The starting design is an antibody Fv modelled against a bacterial damage-inducible protein.

Target sequence: MNLYYTTQFKKDYKKIKKQNKDLNKLQDVIDILFNNIELNPKHNDHPLSGEWKGHRDCHIEPDWILIYRRTSDELILERTGSHSDLFK

Starting design: VH: EVQLVQSGAEVKKPGSSVKVSCKASGGTLSDSVVSWVRQAPGQGLEWMGGINLVLETTNYAQKFQGRVTITADESTSTAYMELSSLRSEDTAVYYCARLVSSEEERKNLYWSWGQGTLVTVSS VL: NFMLTQPHSVSESPGKTVTISCTRSSGSISKNAVYWYQQRPGSAPTTVIYRNDKRPSGVPDRFSGSIDSSSNSASLTISGLKTEDEADYYCQSSGNTLPGYVFGGGTKLTVL

Co-folded model of the target and the binder:
């Protein structure tokens, strides 16, 4: 599995870092996804539809979302942040 | 195409430290993972540690924990590896290697290697 | 963590085909992308296969990579061997944490 970051994810990440979020929680989820391990149900991992078809949404915290896509050999991180920041 | 240019060979005494630089030419390090790999004479490649410049995280091989420090200066597109408390068995060629993690540049997603830096530790 | 095991040496005649194995000790070989490096004496390593089976520009198509889940191994195959292919070859995979990488012990290829 190869890990890639979109330009928008990199911007989102800097914003999360300035908000003093616990970045270890995000890193833990990325490690699980990178190792192709199933996420604990608490993360509410699920597929997206519409413009995000083919992508998944999981929760780092209740209002901290990671939008990602996974292929046979790639993990692509698209967005991270609050629901309001990502969907409006 | 990004090229990695490393600092020149060094001769060090036991107990001292060495800091090897790795400068990216023709591009930046900002979207990269940079690894440091060494090769003792007649031996194989050994991963020492690396830095993820997207997440700003570092990780070190257990063997080098406490002795190795990896940093980067994105304004100069240069990564650094510092190895302290040098011993004679640290005599090796030290390589930096770069992998771009940007989704926009996926077609060039393989490791680029620096030319290597010989560090000799002798009394 | 896991180890990647390669044969210490292999040899074959010019024009023939050689396969260098890279066996993963724990976890699936398919879990992480495998890279292959060629290192000639006195030179830095160069990538000949990335992401299991892909060739960088300029690497001849007689170099190929593959994954075998049943033996939990990756393979580098070099067909139409040339004397210039004589080198050390290393496999490498990502470890369980990022960044973290595991190298095979290396294989000396002799072309006789």
């Amino acid at each position: 599995m190869n890990l890639y970051y979109t330009t928008q994810f990199k911007k989102d990440y800097k914003k999360i870092k300035k908000q003093n979020k616990d970045l270890n929680k995000l890193q833990d989820v990325i490690d699980i996804l990178f190792n192709n391990i199933e996420l604990n149900p608490k993360h509410n991992d699920h597929p997206l539809s519409g413009e995000w078809k083919g992508h998944r949404d999981c929760h780092i915290e209740p209002d901290w979302i990671l939008i990602y896509r996974r292929t046979s050999d790639e993990l692509i991180l698209e967005r991270t942040g609050s629901h309001s920041d990502l969907f409006k | 195409e990004v090229q990695l240019v490393q600092s020149g060979a060094e001769v060090k005494k036991p107990g001292s430290s060495v800091k090897v630089s790795c400068k990216a030419s023709g591009g930046t390090l900002s979207d990269s993972v940079v690894s440091w790999v060494r090769q003792a004479p007649g031996q194989g490649l050994e991963w020492m540690g690396g830095i993820n410049l997207v997440l700003e995280t570092t990780n070190y091989a257990q063997k080098f924990q406490g002795r190795v420090t990896i940093t980067a200066d994105e304004s100069t597109s240069t990564a650094y590896m510092e190895l302290s408390s040098l011993r004679s068995e640290d005599t090796a060629v030290y390589y930096c290697a770069r992998l771009v993690s940007s989704e926009e540049e996926r077609k060039n997603l393989y490791w680029s290697w620096g030319q290597g830096t010989l560090v000799t530790v002798s009394s | 963590n896991f180890m990647l095991t390669q044969p210490h040496s292999v040899s074959e005649s010019p024009g023939k085909t050689v396969t260098i194995s890279c066996t993963r000790s724990s976890g699936s070989i398919s879990k992480n992308a495998v890279y292959w490096y060629q290192q000639r004496p006195g030179s830095a390593p160069t990538t000949v296969i990335y992401r299991n089976d892909k060739r960088p520009s300029g690497v001849p198509d007689r170099f190929s990579g593959s994954i075998d889940s049943s033996s939990n191994s990756a393979s580098l195959t070099i067909s139409g061997l040339k004397t210039e292919d004589e080198a050390d070859y290393y496999c490498q995979s990502s470890g369980n944490t990022l960044p973290g990488y595991v190298f095979g012990g290396g294989t000396k290829l002799t072309v006789l």

HC and LC mark the binder's heavy and light chains, each numbered sequentially. CDR-H3 lies along a target strand, where HC Ser101 and HC Glu103 form backbone hydrogen bonds with target Tyr5. CDR-H2 meets the same tyrosine and the helix carrying target Lys10, Tyr13 and Lys17. The light chain reaches target Asn2, Phe34, Asn35, Asp73 and Glu74.

All structures and binding effects here come from computation, not experiment. Each trial mutates the incumbent, the best design so far, and only improvements are carried forward.

## Trial 1: HC 54 and 103

What happens with methionine in place of HC Val54 and phenylalanine in place of HC Glu103? Predicted binding stays about the same. Methionine adds target Phe9 and Tyr13 to valine's contacts, while phenylalanine keeps the backbone bond to target Tyr5 and also reaches Tyr4 and Ile76. Extra nonpolar contact alone does not ensure an improvement.

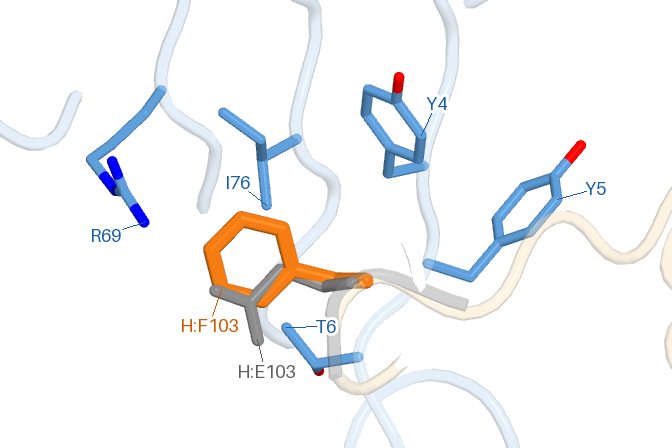
Phenylalanine in place of HC Glu103 near target Tyr4, Tyr5, Thr6 and Ile76, with the old side chain gray, the new one orange and the target blue. Only one of the repeated predictions is pictured each time, with dashes for its possible hydrogen bonds; the text follows the consensus of the predictions, so the two can differ.

## Trial 2: HC 55 and 104

How does the design fare with tyrosine in place of HC Leu55 and histidine in place of HC Glu104? The modelled interaction gets much weaker. In the incumbent, the leucine rests against target Tyr5 and Tyr13, and the glutamate hydrogen-bonds to Thr7. The variant cannot be placed reliably, so crowding and lost hydrogen bonds are only possible causes.

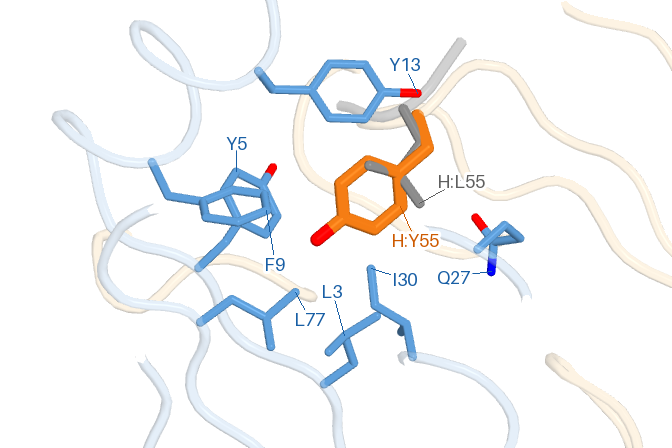
Tyrosine in place of HC Leu55, among target Tyr5, Phe9, Tyr13 and Ile30.

## Trial 3: LC 95

What does aspartate in place of LC Gly95 do? The predicted effect is strongly negative. The glycine only grazes target Phe34 and Asn35, and the variant's binding geometry is uncertain, so contacts do not explain the result. CDR-L3 may tolerate a negative charge poorly here.

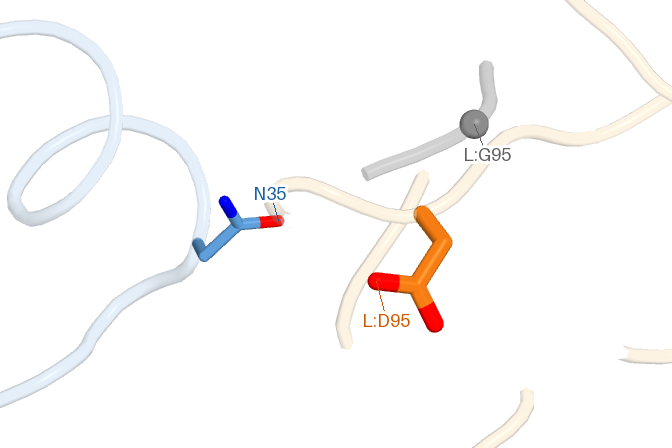
Aspartate in place of LC Gly95, overlaid on the earlier design's pose near target Asn35.

## Trial 4: HC 57 and LC 51

What follows from arginine in place of HC Thr57 and lysine in place of LC Arg51? This variant is predicted to bind more tightly and becomes the incumbent. Where threonine hardly reaches the target, the longer arginine forms a salt bridge with target Asp31. The lysine preserves salt bridges to target Asp73 and Glu74, with less packing. The added charge pair is a plausible cause, though neither mutation is tested alone.

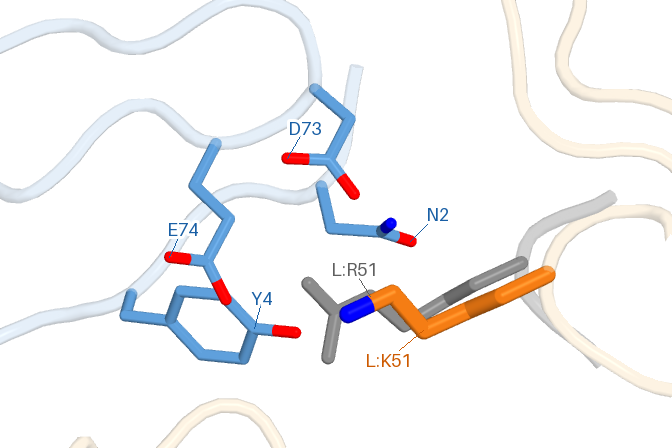
Lysine in place of LC Arg51, beside target Asn2, Tyr4, Asp73 and Glu74.

## Trial 5: HC 101 and LC 98

What about threonine in place of HC Ser101 and proline in place of LC Leu98? The modelled interaction is essentially unchanged. Threonine holds target Tyr5 through the same backbone bond and packing as serine, and proline takes over leucine's contact with target Phe34.

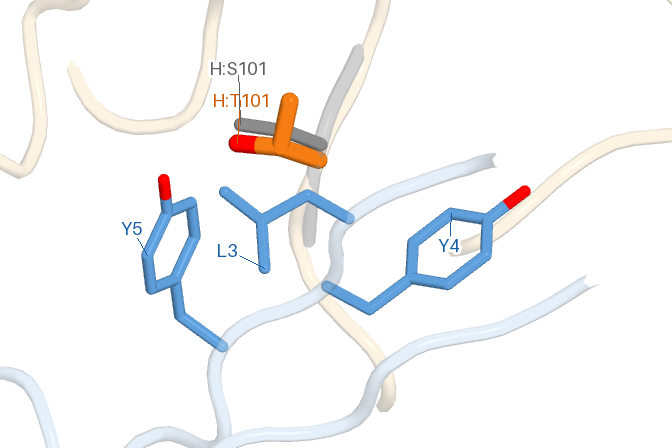
Threonine in place of HC Ser101, alongside target Leu3, Tyr4 and Tyr5.

## Trial 6: HC 109

How does serine in place of HC Leu109 compare? The modelled interaction gets stronger, and the serine joins the incumbent. It gives up most of leucine's contact with target Tyr4, but HC Glu103 now meets target Thr6 and Ile76, and HC Arg106 also reaches Ile76. The smaller side chain may let CDR-H3 settle more closely.

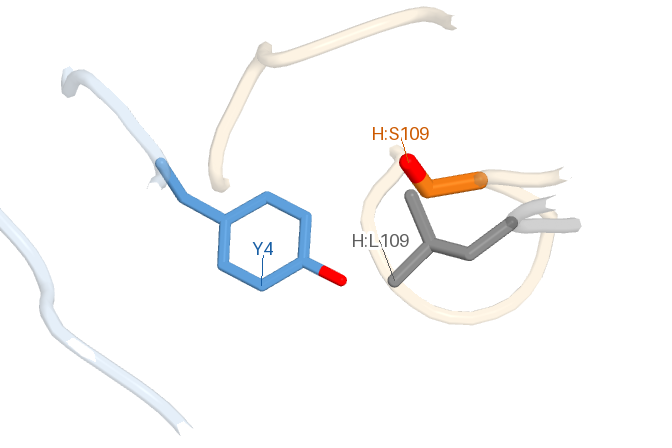
Serine in place of HC Leu109, near target Tyr4.

## Trial 7: HC 101 and LC 96

What comes of tyrosine in place of HC Ser101 and leucine in place of LC Asn96? The design is predicted to bind far more weakly. Tyrosine retains the contacts with target Tyr5, but the backbone hydrogen bond between LC 96 and target Asn35 disappears, as does CDR-H3's contact with target Ile76. Either mutation could be responsible.

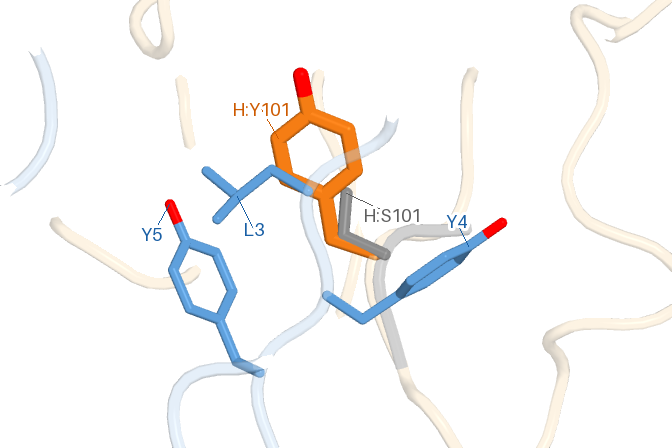
Tyrosine in place of HC Ser101, alongside target Leu3, Tyr4 and Tyr5.

## Trial 8: LC 33

What is the effect of tyrosine in place of LC Ala33? Predicted binding hardly moves. Alanine makes little contact, whereas the ring lies against target Asn2, Asp73 and Glu74 and hydrogen-bonds to Glu74. Losses may offset this: LC Lys51 gives up a hydrogen bond to target Tyr4, and HC Arg106 leaves target Ile76.

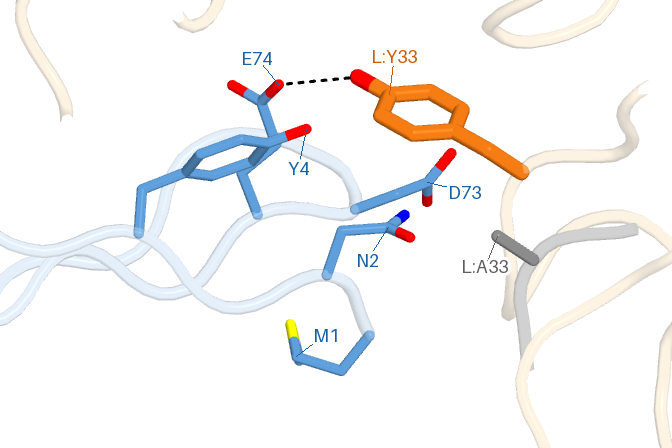
Tyrosine in place of LC Ala33, near target Asn2, Asp73 and Glu74.

## Trial 9: LC 98

What does phenylalanine in place of LC Leu98 bring? The predicted effect is about neutral. The ring keeps the contact with target Phe34 and adds Leu3, which suggests that leucine already serves this nonpolar patch adequately.

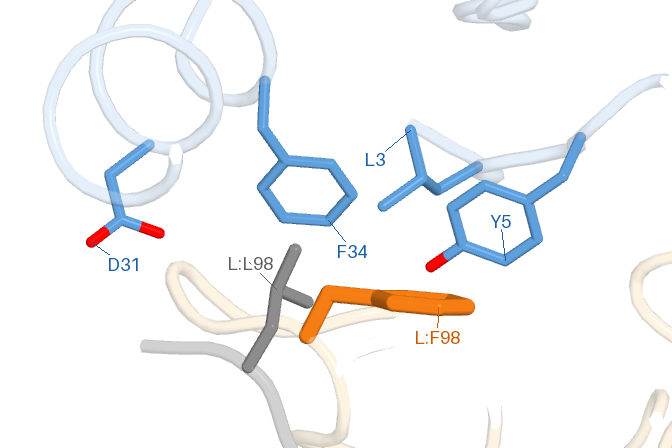
Phenylalanine in place of LC Leu98, beside target Leu3 and Phe34.

## Trial 10: HC 101 and 106

How do aspartate in place of HC Ser101 and leucine in place of HC Arg106 perform? Together they weaken the modelled interaction. HC 101 and HC Glu103 both lose their backbone bonds to target Tyr5. Leucine still touches target Tyr4 but lacks arginine's salt bridge to Glu74 and its reach to Ile76. Lost strand pairing and lost charge pairing may both contribute.

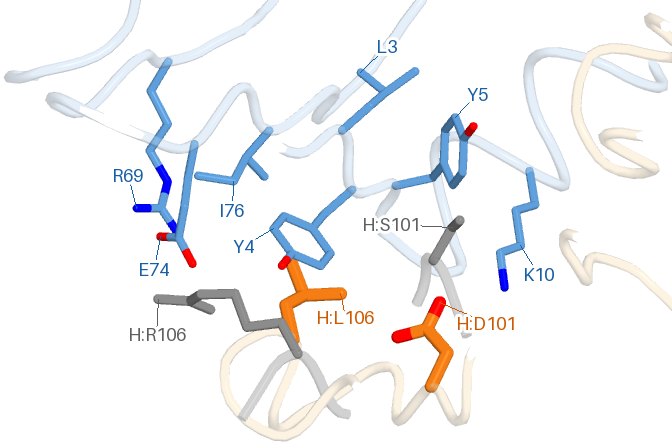
Leucine in place of HC Arg106 and aspartate in place of HC Ser101, with target Tyr4, Tyr5, Lys10 and Glu74.

## Trial 11: LC 95 and 98

What happens with asparagine in place of LC Gly95 and phenylalanine in place of LC Leu98? The variant is predicted to bind about as tightly as the incumbent. Phenylalanine spreads from target Phe34 onto Leu3, Ile30 and Asp31, while LC Lys31 loses its packing against target Asn35. Asparagine, like glycine, only brushes Phe34. Its tolerance suggests that aspartate's problem in trial 3 is charge more than size.

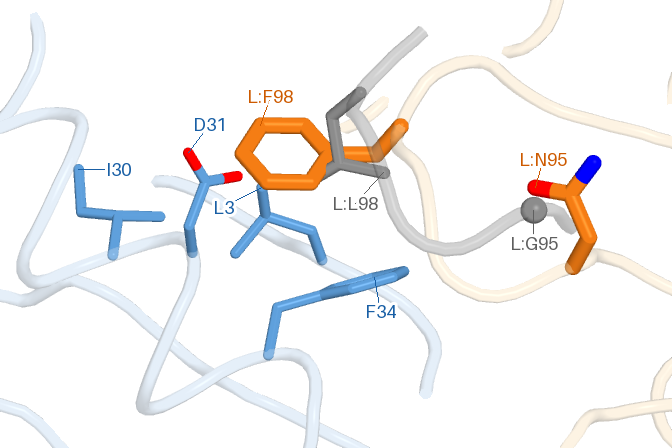
Phenylalanine in place of LC Leu98 and asparagine in place of LC Gly95, with target Leu3, Ile30, Asp31 and Phe34.

## Trial 12: HC 106

What does serine in place of HC Arg106 do? Its predicted effect is negative. Serine stays in touch with target Tyr4 but loses Ile76 and the salt bridge to Glu74. Leucine shows the same losses in trial 10, so arginine's length and positive charge probably matter.

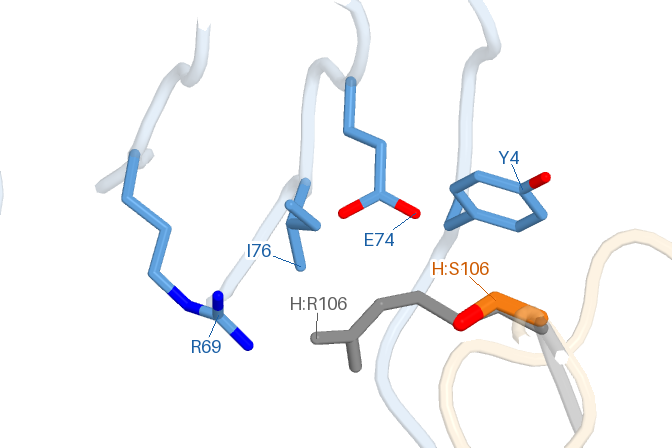
Serine in place of HC Arg106, near target Tyr4, Arg69, Glu74 and Ile76.

## Trial 13: HC 52 and 101

What about aspartate in place of HC Asn52 and threonine in place of HC Ser101? The design is predicted to bind much more tightly, and both mutations enter the incumbent. Aspartate keeps the hydrogen bond to target Tyr5 and now also packs against it, threonine preserves serine's contacts, and HC Leu55 gains target Phe9. A carboxylate may be a better acceptor for the tyrosine hydroxyl. Threonine's presence in the neutral trial 5 fits that idea, but neither mutation is isolated, and they may cooperate.

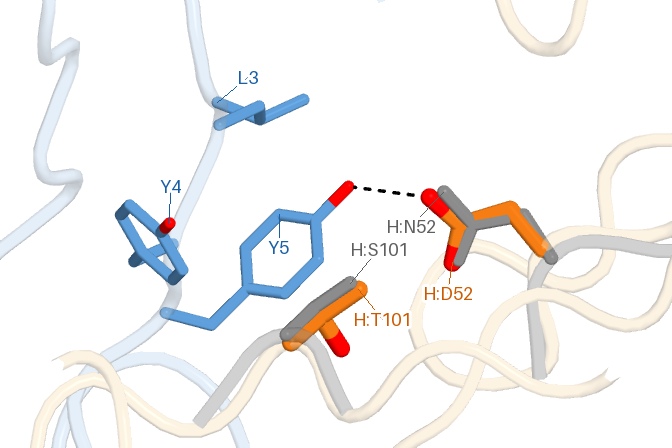
Threonine in place of HC Ser101 and aspartate in place of HC Asn52, with target Leu3, Tyr4 and Tyr5.

## Trial 14: HC 54 and LC 96

How does the design respond to leucine in place of HC Val54 and tyrosine in place of LC Asn96? The modelled interaction gets weaker. The new leucine gains target Phe9 and Tyr13, but neighbouring HC Leu55 loses target Phe9 and Ile30, perhaps through competition for space. Tyrosine keeps the backbone bond with target Asn35, although its bulk could also carry a cost.

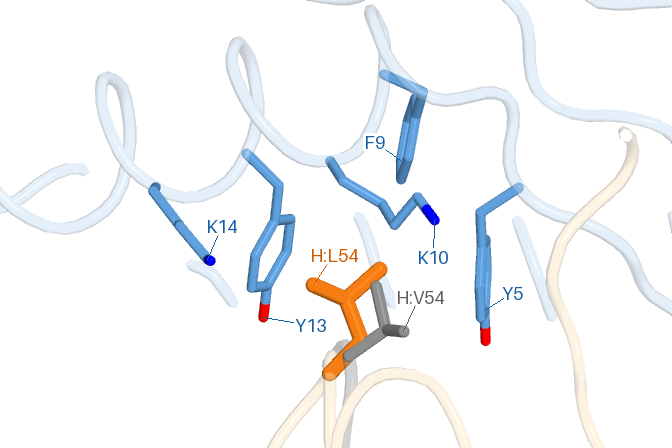
Leucine in place of HC Val54, near target Tyr5, Phe9, Lys10 and Tyr13.

## Trial 15: HC 55 and LC 35

What results from histidine in place of HC Leu55 and asparagine in place of LC Tyr35? This variant is predicted to bind more weakly. The more polar histidine hydrogen-bonds to target Tyr5 but gives up nonpolar Phe9 and Ile30. The shorter asparagine loses tyrosine's hydrogen bond to target Asn2, and LC Lys51 loses its salt bridge to target Glu74. The cost could arise at either site.

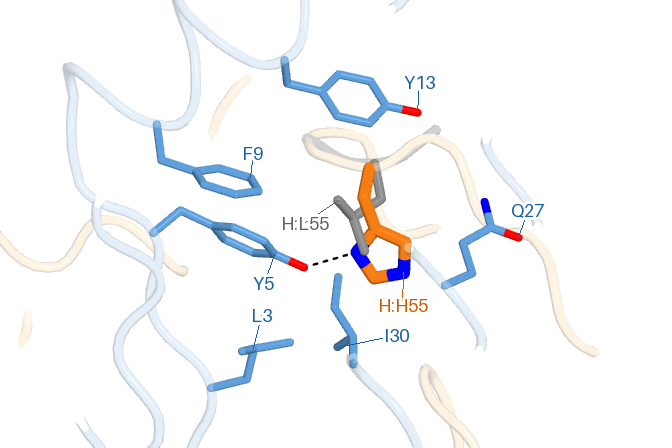
Histidine in place of HC Leu55, among target Tyr5, Phe9, Tyr13, Gln27 and Ile30.

## Trial 16: LC 31

What does glutamate in place of LC Lys31 do? Predicted binding is little changed. The hydrogen bond and packing with target Asn35 go, while the backbone bond to target Met1 survives the charge reversal. The side chain appears to contribute little.

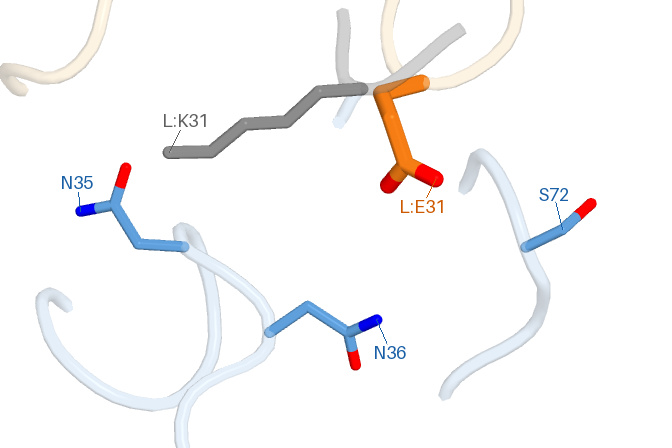
Glutamate in place of LC Lys31, near target Asn35, Asn36 and Ser72.

## Trial 17: HC 100

How does leucine in place of HC Val100 fare? The modelled interaction holds roughly steady. Both side chains only skim target Tyr4, so the extra carbon probably has little to engage.

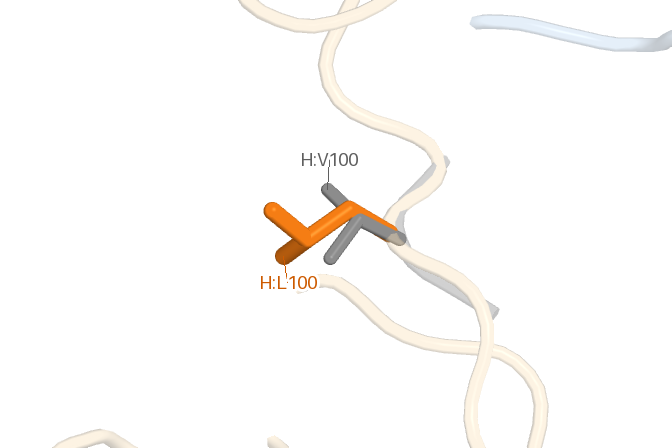
Leucine in place of HC Val100, with no target residue close enough to be drawn.

## What the target favors

The best design overall comes from trial 13 and is predicted to bind much more tightly than the start, with a confidently modelled interface. It carries HC Asp52, Arg57, Thr101 and Ser109, together with LC Lys51.

Final design: VH: EVQLVQSGAEVKKPGSSVKVSCKASGGTLSDSVVSWVRQAPGQGLEWMGGIDLVLERTNYAQKFQGRVTITADESTSTAYMELSSLRSEDTAVYYCARLVTSEEERKNSYWSWGQGTLVTVSS VL: NFMLTQPHSVSESPGKTVTISCTRSSGSISKNAVYWYQQRPGSAPTTVIYKNDKRPSGVPDRFSGSIDSSSNSASLTISGLKTEDEADYYCQSSGNTLPGYVFGGGTKLTVL

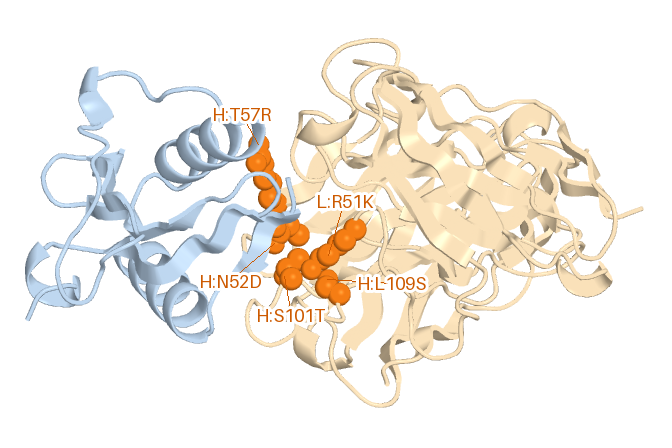
The final complex, with the target pale blue, the binder pale orange and side chains that differ from the start as orange spheres.

The predictions favor an interface built around target Tyr5. HC Thr101 and Glu103 pair with its backbone, HC Asp52 supplies a hydrogen-bond acceptor, and the aliphatic HC Val54 and Leu55 cover it and the adjoining helical surface. A small residue at HC 109 is preferred to leucine.

Around this core, the models favor complementary charges: long, basic side chains at HC 57 for target Asp31, and at HC 106 and LC 51 for target Glu74. Acidic HC Asp31 and Glu56 pair with target Lys10 and Lys17, though neither is varied. Hydrogen bonds from HC Glu104, LC Tyr35 and LC Asn96 to target Thr7, Asn2 and Asn35, respectively, also appear worth keeping. LC 31, LC 33, LC 98 and HC 100 are more permissive.

The predictions argue most directly against aspartate at LC 95 and against losing the arginine at HC 106. With less certainty, because the mutations come in pairs, they disfavor leucine at HC 54, tyrosine or histidine at HC 55, tyrosine or aspartate at HC 101, and bulky residues at LC 96. Overall, they favor preserving the strand pairing and matching the surrounding charges over enlarging side chains simply to touch more of the target.